Side-chain substitutions in a minibinder against ribosomal protein L9

The target was ribosomal protein L9 from Streptococcus, with the sequence: MIKKNLAKEATNQAIGELKGKQKSEEKHAAELLAEARRVKEQLEKEENRLQFTEKVGPDGRTFGSITAKKIAEGLQKQFGIKIDKRHIELEHPIRAIGLIEVPVKLHKEVNAQIKINIKNSAE

The starting design was a 93-residue minibinder: SLNYSPEERRRILRRLRRRLRRLERELQRHKRVFLRQRAELKRQMRENAPPDDEALRDEYTTQIMDLLDAFAEIEDRYYKQIGDVMERIIEVQ

The two are predicted to dock like this:
Amino acid sequence: MIKKNLAKEATNQAIGELKGKQKSEEKHAAELLAEARRVKEQLEKEENRLQFTEKVGPDGRTFGSITAKKIAEGLQKQFGIKIDKRHIELEHPIRAIGLIEVPVKLHKEVNAQIKINIKNSAE
Amino acid sequence: SLNYSPEERRRILRRLRRRLRRLERELQRHKRVFLRQRAELKRQMRENAPPDDEALRDEYTTQIMDLLDAFAEIEDRYYKQIGDVMERIIEVQ
Repeated sequence: MIKKNLAKEATNQAIGELKGKQKSEEKHAAELLAEARRVKEQLEKEENRLQFTEKVGPDGRTFGSITAKKIAEGLQKQFGIKIDKRHIELEHPIRAIGLIEVPVKLHKEVNAQIKINIKNSAE
Repeated sequence: SLNYSPEERRRILRRLRRRLRRLERELQRHKRVFLRQRAELKRQMRENAPPDDEALRDEYTTQIMDLLDAFAEIEDRYYKQIGDVMERIIEVQ
């Protein structure tokens, strides 16, 4: 009976398949990192400053708020930039006029700033 | 131009200012509830989701963002009412 030779050949095949899978995963990880860096470069261009217009009440606060959802939708609509809203780091809705930058985590090694301008609709 | 006597004006302003304070207190209560609920979800995420389990952390992040969206809608409604009351106060003064 030659079971031992067949088991040895099966073990060698399994080792080879594992090494191939490992190399493919490393290439995929590098591609994700490179894509995150490309998106960061796009987000941080001044010409890709996200624009909102809001009506302001008597106390200076805007009637409508800017949420992470609105930011992600705005980036897609205004610049064709797709961002996962869950990774936009916004602890409170934005309710003030002005220039602001909001952090976003694009990858564990890549963070970016989303540039935003919120204008008073009466200006 | 307004046709109120001084006494009528004082009474109207007291009522409007009382309503304004009530609206602000109600909004603050909603904010405290939101902050407590968000803090609890963040605590659960810290305890249950290791940093490398992105799917589980994304699930918690989705729940946190749903809370924020719901609170933002409530806040928008309160600020509209607050703004209307403030404009009325300005008119009467």

All structures and outcomes described here were computational predictions, and none was checked by experiment.

The first mutant changed the binder from R to H at position 38 in helix 1, and from D to I at position 58 and M to E at position 65 in helix 2. Together these seemed to hurt predicted binding severely. Originally, R38 had formed a salt bridge with target E91, D58 had formed another with target R86, and M65 had rested against target K85 and R86. The mutant could not be placed reliably on the target, and the loss could not be assigned to any one substitution.

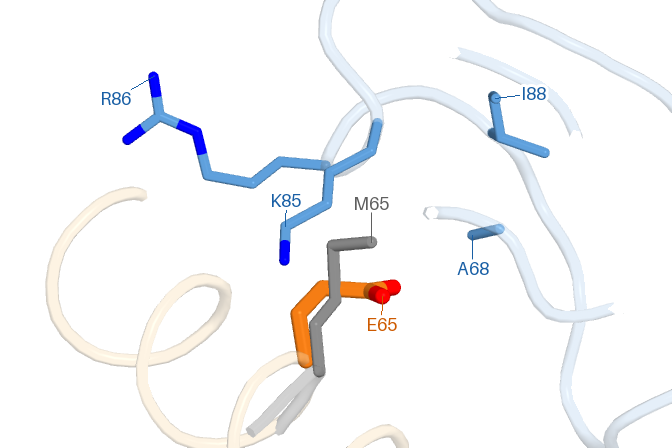
M to E at position 65, with the old side chain in gray, the new one in orange and target A68, K85, R86 and I88 in blue. These views use one predicted model apiece and draw its polar contacts as dashes; a bond that most other predictions lack is treated as absent in the text.

The second mutant combined A to Y at position 72, Y to N at position 79 and E to M at position 87, all in helix 2. Predicted affinity held, and the starting design remained the running best. The larger Y72 reached target T67 as well as P93, N79 kept contact with target R95 but gave up R61, and M87 lay against target P58 as the glutamate had. Elsewhere, binder D69 gained a salt bridge to target K85 while binder K42 lost its bridge to target E91, so gains and losses may have cancelled.

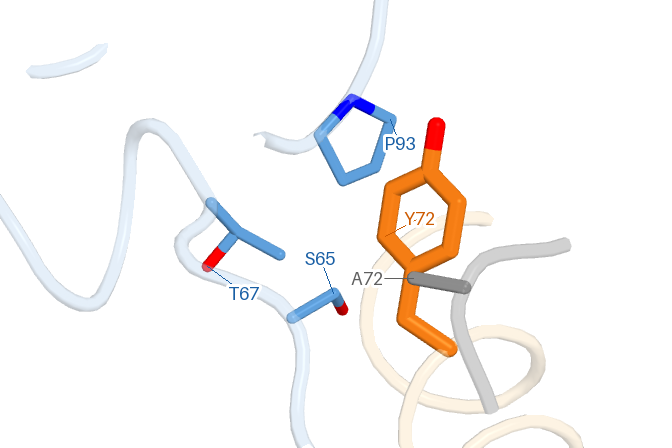
A to Y at position 72, beside target S65, T67 and P93.

Next came L to M at position 35, A to P at position 72 and D to H at position 76. In silico, affinity declined steeply relative to the running best, and no dependable complex emerged. L35 had made no lasting contact, but D76 had touched target G64, hydrogen-bonded to the backbone and side chain of S65, and paired with R95. Histidine probably could not sustain that network, and proline may also have distorted helix 2.

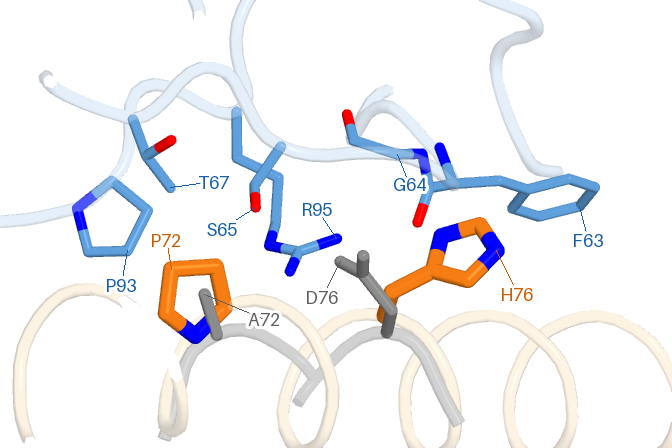
D to H at position 76 and A to P at position 72, overlaid on the earlier pose near target G64, S65, P93 and R95.

With T to H at position 62, L to G at position 68 and E to I at position 75 installed, the design was predicted to be a far inferior binder. T62 had only grazed target R86, L68 had leaned on target P93, and E75 had formed a salt bridge with target R95. The new binding mode was uncertain, although losing that charge pair and placing a flexible glycine within helix 2 were both plausible causes.

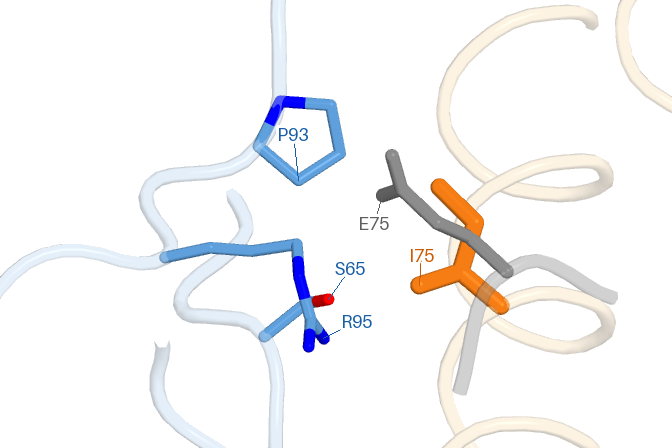
E to I at position 75, near target S65, P93 and R95.

Bearing the single substitution D to Y at position 58, the binder was predicted to bind less strongly. The aspartate had made a salt bridge with target R86 and a hydrogen bond to H87, despite lying near the like-charged target D84. Tyrosine still touched R86 and hydrogen-bonded to it, but lost both the charge pairing and the bond to H87. This suggested that an acid suited the site better than a neutral ring.

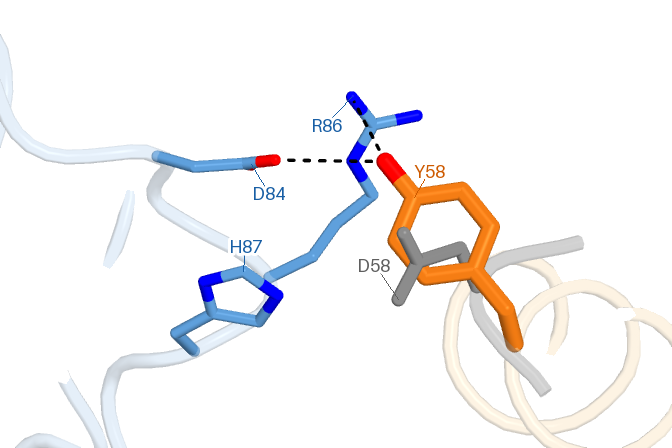
D to Y at position 58, with target D84, R86 and H87.

The combination of F to Y at position 34, K to N at position 42 and D to N at position 58 seemed to hurt modelled binding. In helix 1, the added hydroxyl of Y34 bonded to the backbone of target E91, while N42 lost the lysine's salt bridge to that residue. N58 retained the hydrogen bond to target H87 but could not form a salt bridge with R86. This again pointed to the value of the charge at position 58, without isolating it.

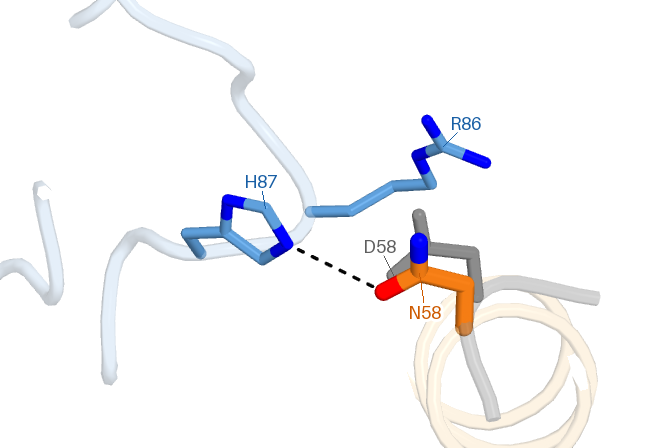
D to N at position 58, beside target R86 and H87.

As a result of D to P at position 76 alone, computed affinity decreased sharply, and the binder had no well-defined position on the target. Proline removed the carboxylate that had linked target S65 and R95. It also lacks the backbone amide hydrogen on which a helix relies, so lost contacts, a disturbed helix or both could have been responsible.

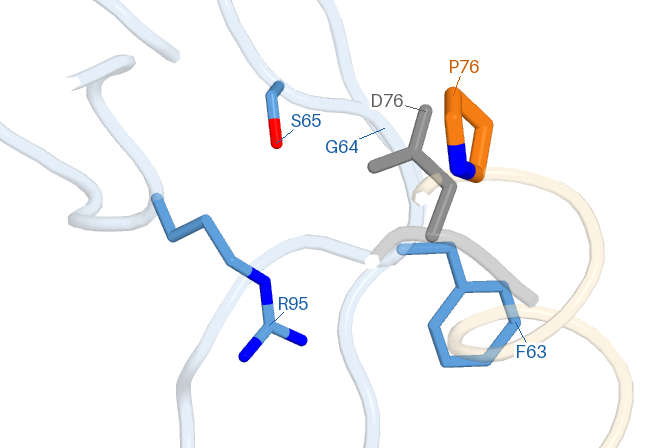
D to P at position 76, facing target F63, G64, S65 and R95.

Another mutant carried K to P at position 42, A to P at position 72 and E to M at position 75. Its affinity in silico fell far below that of the running best. The replaced residues had contacted target E91, P93 and R95, respectively, and no convincing arrangement was found for the mutant. A proline in each helix probably strained the fold, and neutral methionine could not reproduce the salt bridge to R95.

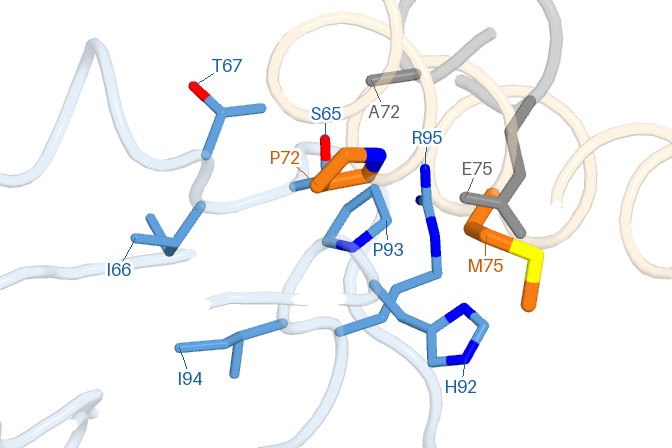
A to P at position 72 and E to M at position 75, overlaid on the earlier pose near target S65, T67, P93 and R95.

With T to D at position 62 and M to Q at position 86 in place, the design was predicted to be a superior binder, and it became the running best. Where threonine had scarcely reached target R86, D62 formed a salt bridge. Farther along helix 2, Q86 preserved the methionine's contact with target P58 and added a hydrogen bond to D59 in the same loop, while binder I90 also settled against that proline. Both substitutions supplied a polar partner for a charged target residue, and either could have produced the gain.

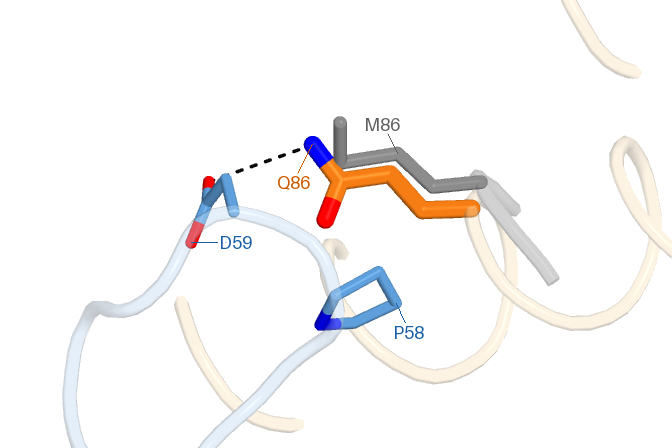
M to Q at position 86, next to target P58 and D59.

Bearing T to I at position 61 on this new background, the binder was expected to bind with about the same strength. Both side chains lay against target R86, suggesting that this contact did not need the threonine hydroxyl. The substitution was not kept.

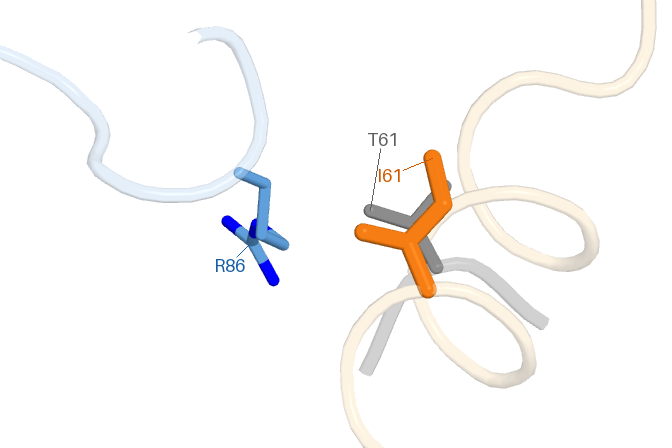
T to I at position 61, beside target R86.

The substitution E to Q at position 59 seemed not to matter for predicted binding and was also set aside. Neither residue engaged the target consistently, which probably explained why this charge was dispensable despite adjoining binder D58.

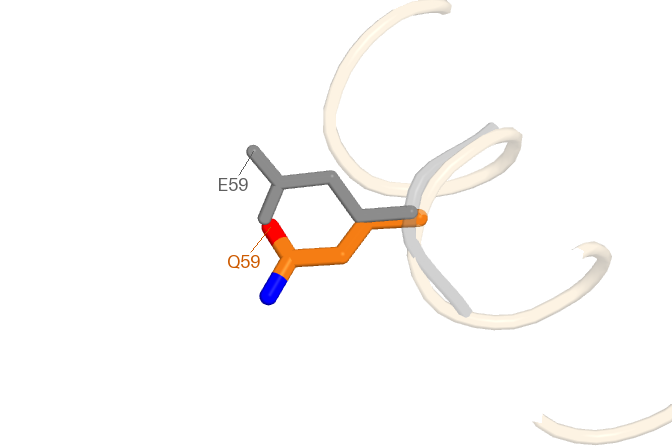
E to Q at position 59, with no target residue close enough to be drawn.

As a result of K to E at position 42, D to S at position 76 and G to D at position 83, predicted affinity decreased greatly. No trustworthy complex was obtained, but each substitution offered a possible reason. E42 reversed a charge that had paired with target E91, S76 could not form a salt bridge with target R95, and D83 added bulk and charge where glycine had skimmed target P58 and F63.

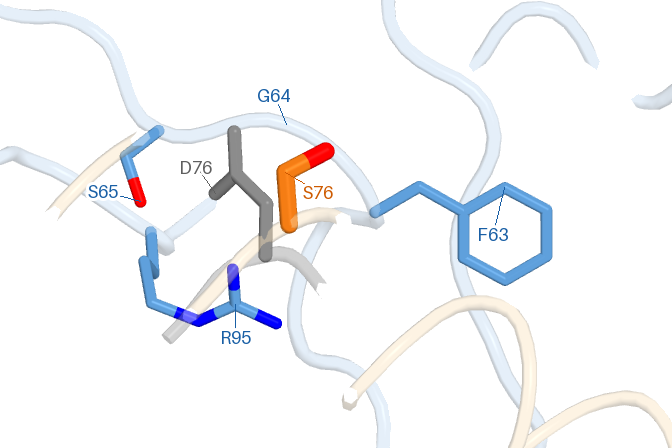
D to S at position 76, with target F63, G64, S65 and R95.

A further mutant paired A to I at position 72 with Y to W at position 79. In silico, its affinity declined relative to the running best. I72 met target P93 more fully than alanine had, and W79 stayed against target R61 and R95 but lost the hydrogen bond to R61. Binder D76 also lost its contacts with target G64 and the S65 backbone, and binder Q86 its bond to target D59. The bulkier pair may have shifted helix 2 away from these partners.

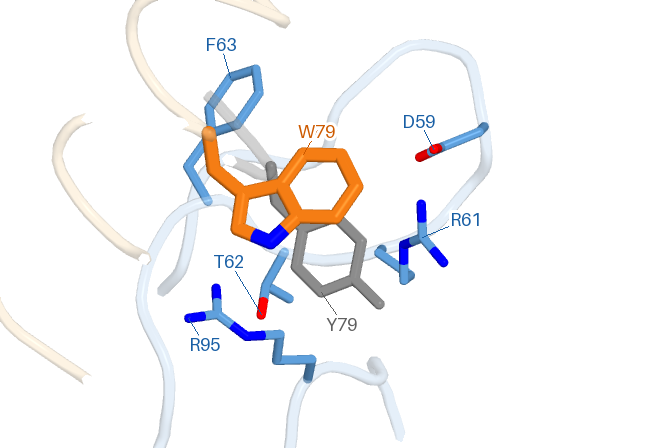
Y to W at position 79, among target D59, R61, T62, F63 and R95.

With D to F at position 69 and D to W at position 76 installed, the design was modelled as a much poorer binder, with no settled orientation. D69 had only brushed target T67 and K69, whereas D76 had been closely bonded to target S65 and R95. A large indole in place of that small acid was the likelier cause, although the two effects were not separated.

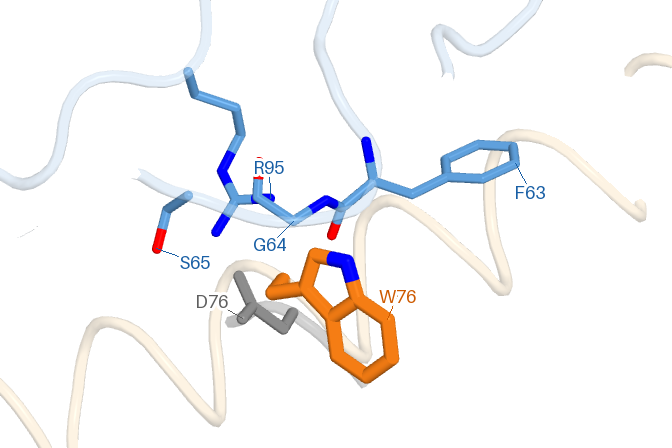
D to W at position 76, overlaid on the earlier pose beside target F63, G64, S65 and R95.

Bearing K to R at position 42, A to K at position 70 and D to L at position 84, the binder was predicted to bind more strongly, and all three substitutions entered the running best. R42 made a salt bridge to target E91 just as lysine had, and positions 70 and 84 in helix 2 had no persistent target contact before or after. The contacts therefore did not explain the gain.

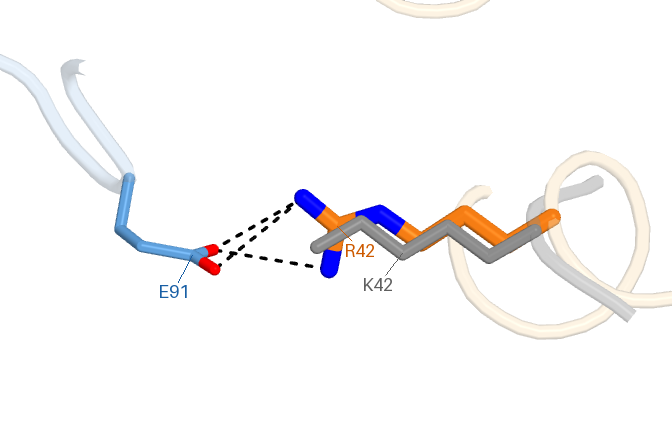
K to R at position 42, opposite target E91.

Introducing A to L at position 72 with D to Y at position 76 seemed to hurt computed binding badly. L72 lay against target S65 and P93, which alanine had hardly touched, but Y76 exchanged the aspartate's entire network for a contact with target F63. Binder E75 also lost its salt bridge to target R95. Added nonpolar contact, and a new hydrogen bond from binder Y79 to that arginine, apparently could not replace its two acidic partners.

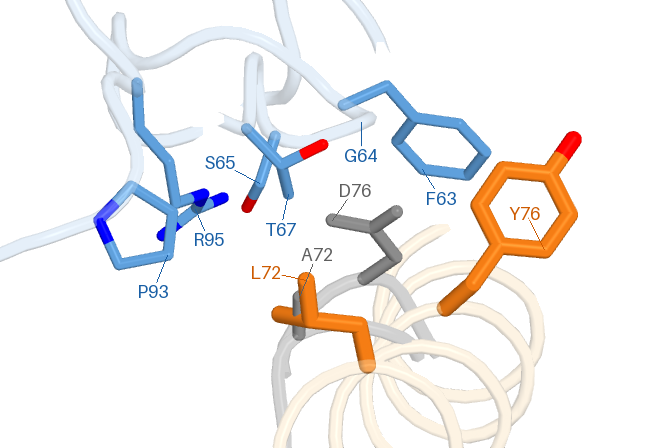
D to Y at position 76 and A to L at position 72, near target F63, S65, P93 and R95.

After L to M at position 68 and Y to F at position 79, predicted affinity held, leaving the running best unchanged. M68 only skirted target residues 90 to 93, where leucine had rested on P93. F79 lost the hydrogen bond to target R61 but kept its ring against R61 and R95. Neither the leucine contact nor the tyrosine hydroxyl appeared essential.

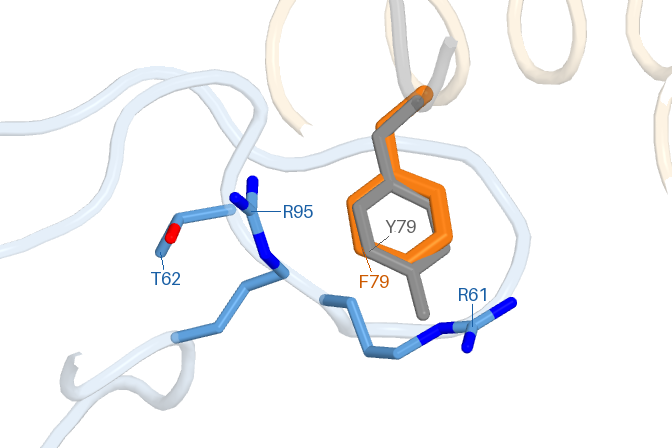
Y to F at position 79, with target R61, T62 and R95.

The mutant with L to E at position 68 improved on the running best in computed affinity and replaced it. Unlike the leucine on target P93, E68 had no stable contact with the target. Binder R38 and R42 lost their bonds to target E91, while binder D69 came to rest against target K69. These changes, mostly losses, did not account for the improvement.

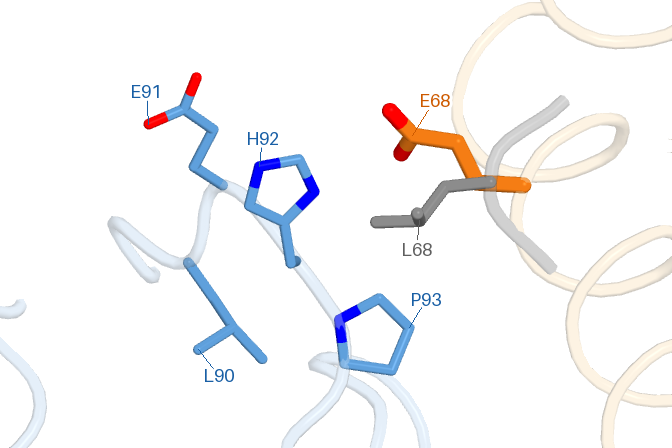
L to E at position 68, near target L90, E91, H92 and P93.

This mutant was the best design overall and was predicted to bind far better than the starting design, through a confidently modelled interface. It carried K to R at position 42, T to D at position 62, L to E at position 68, A to K at position 70, D to L at position 84 and M to Q at position 86.

Its sequence was: SLNYSPEERRRILRRLRRRLRRLERELQRHKRVFLRQRAELRRQMRENAPPDDEALRDEYTDQIMDLEDKFAEIEDRYYKQIGLVQERIIEVQ

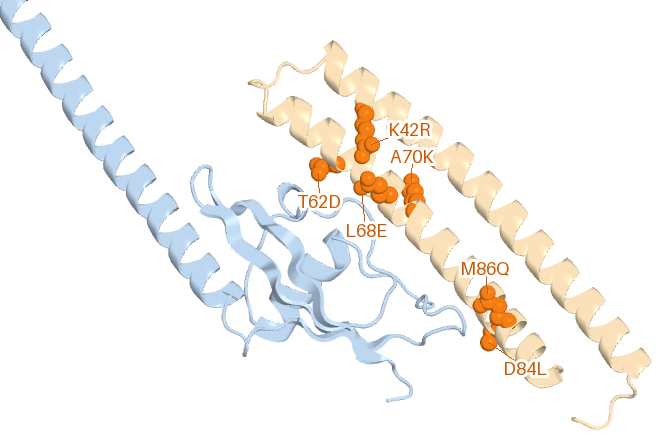
The final complex, with the target in pale blue, the binder in pale orange and the side chains that differ from the start as orange spheres.

Taken together, the predictions favored a binder whose second helix presented acids to the target's arginines. Binder D58 and D62 paired with target R86, flanked by packing from binder M65 and from threonine or isoleucine at position 61. Binder E75 and D76 paired with target R95, and D76 also held the target loop at G64 and S65. Every mutant that replaced either of these two acids fared far worse, although only proline at position 76 was tested alone. Binder Y79 lay against target R61 and R95, but mutants with phenylalanine or asparagine there were tolerated. Binder D69 and K80 touched target K69 and F63, respectively, and binder Q86, E87 and I90 gathered around target P58, with the glutamine amide bonding to target D59.

The predictions also preferred glutamate to leucine at position 68 and did not require the helix 1 salt bridges to target E91. They disfavored mutants that put proline within the helices, removed the negative charge at position 58, 75 or 76, or set bulky side chains in place of D76.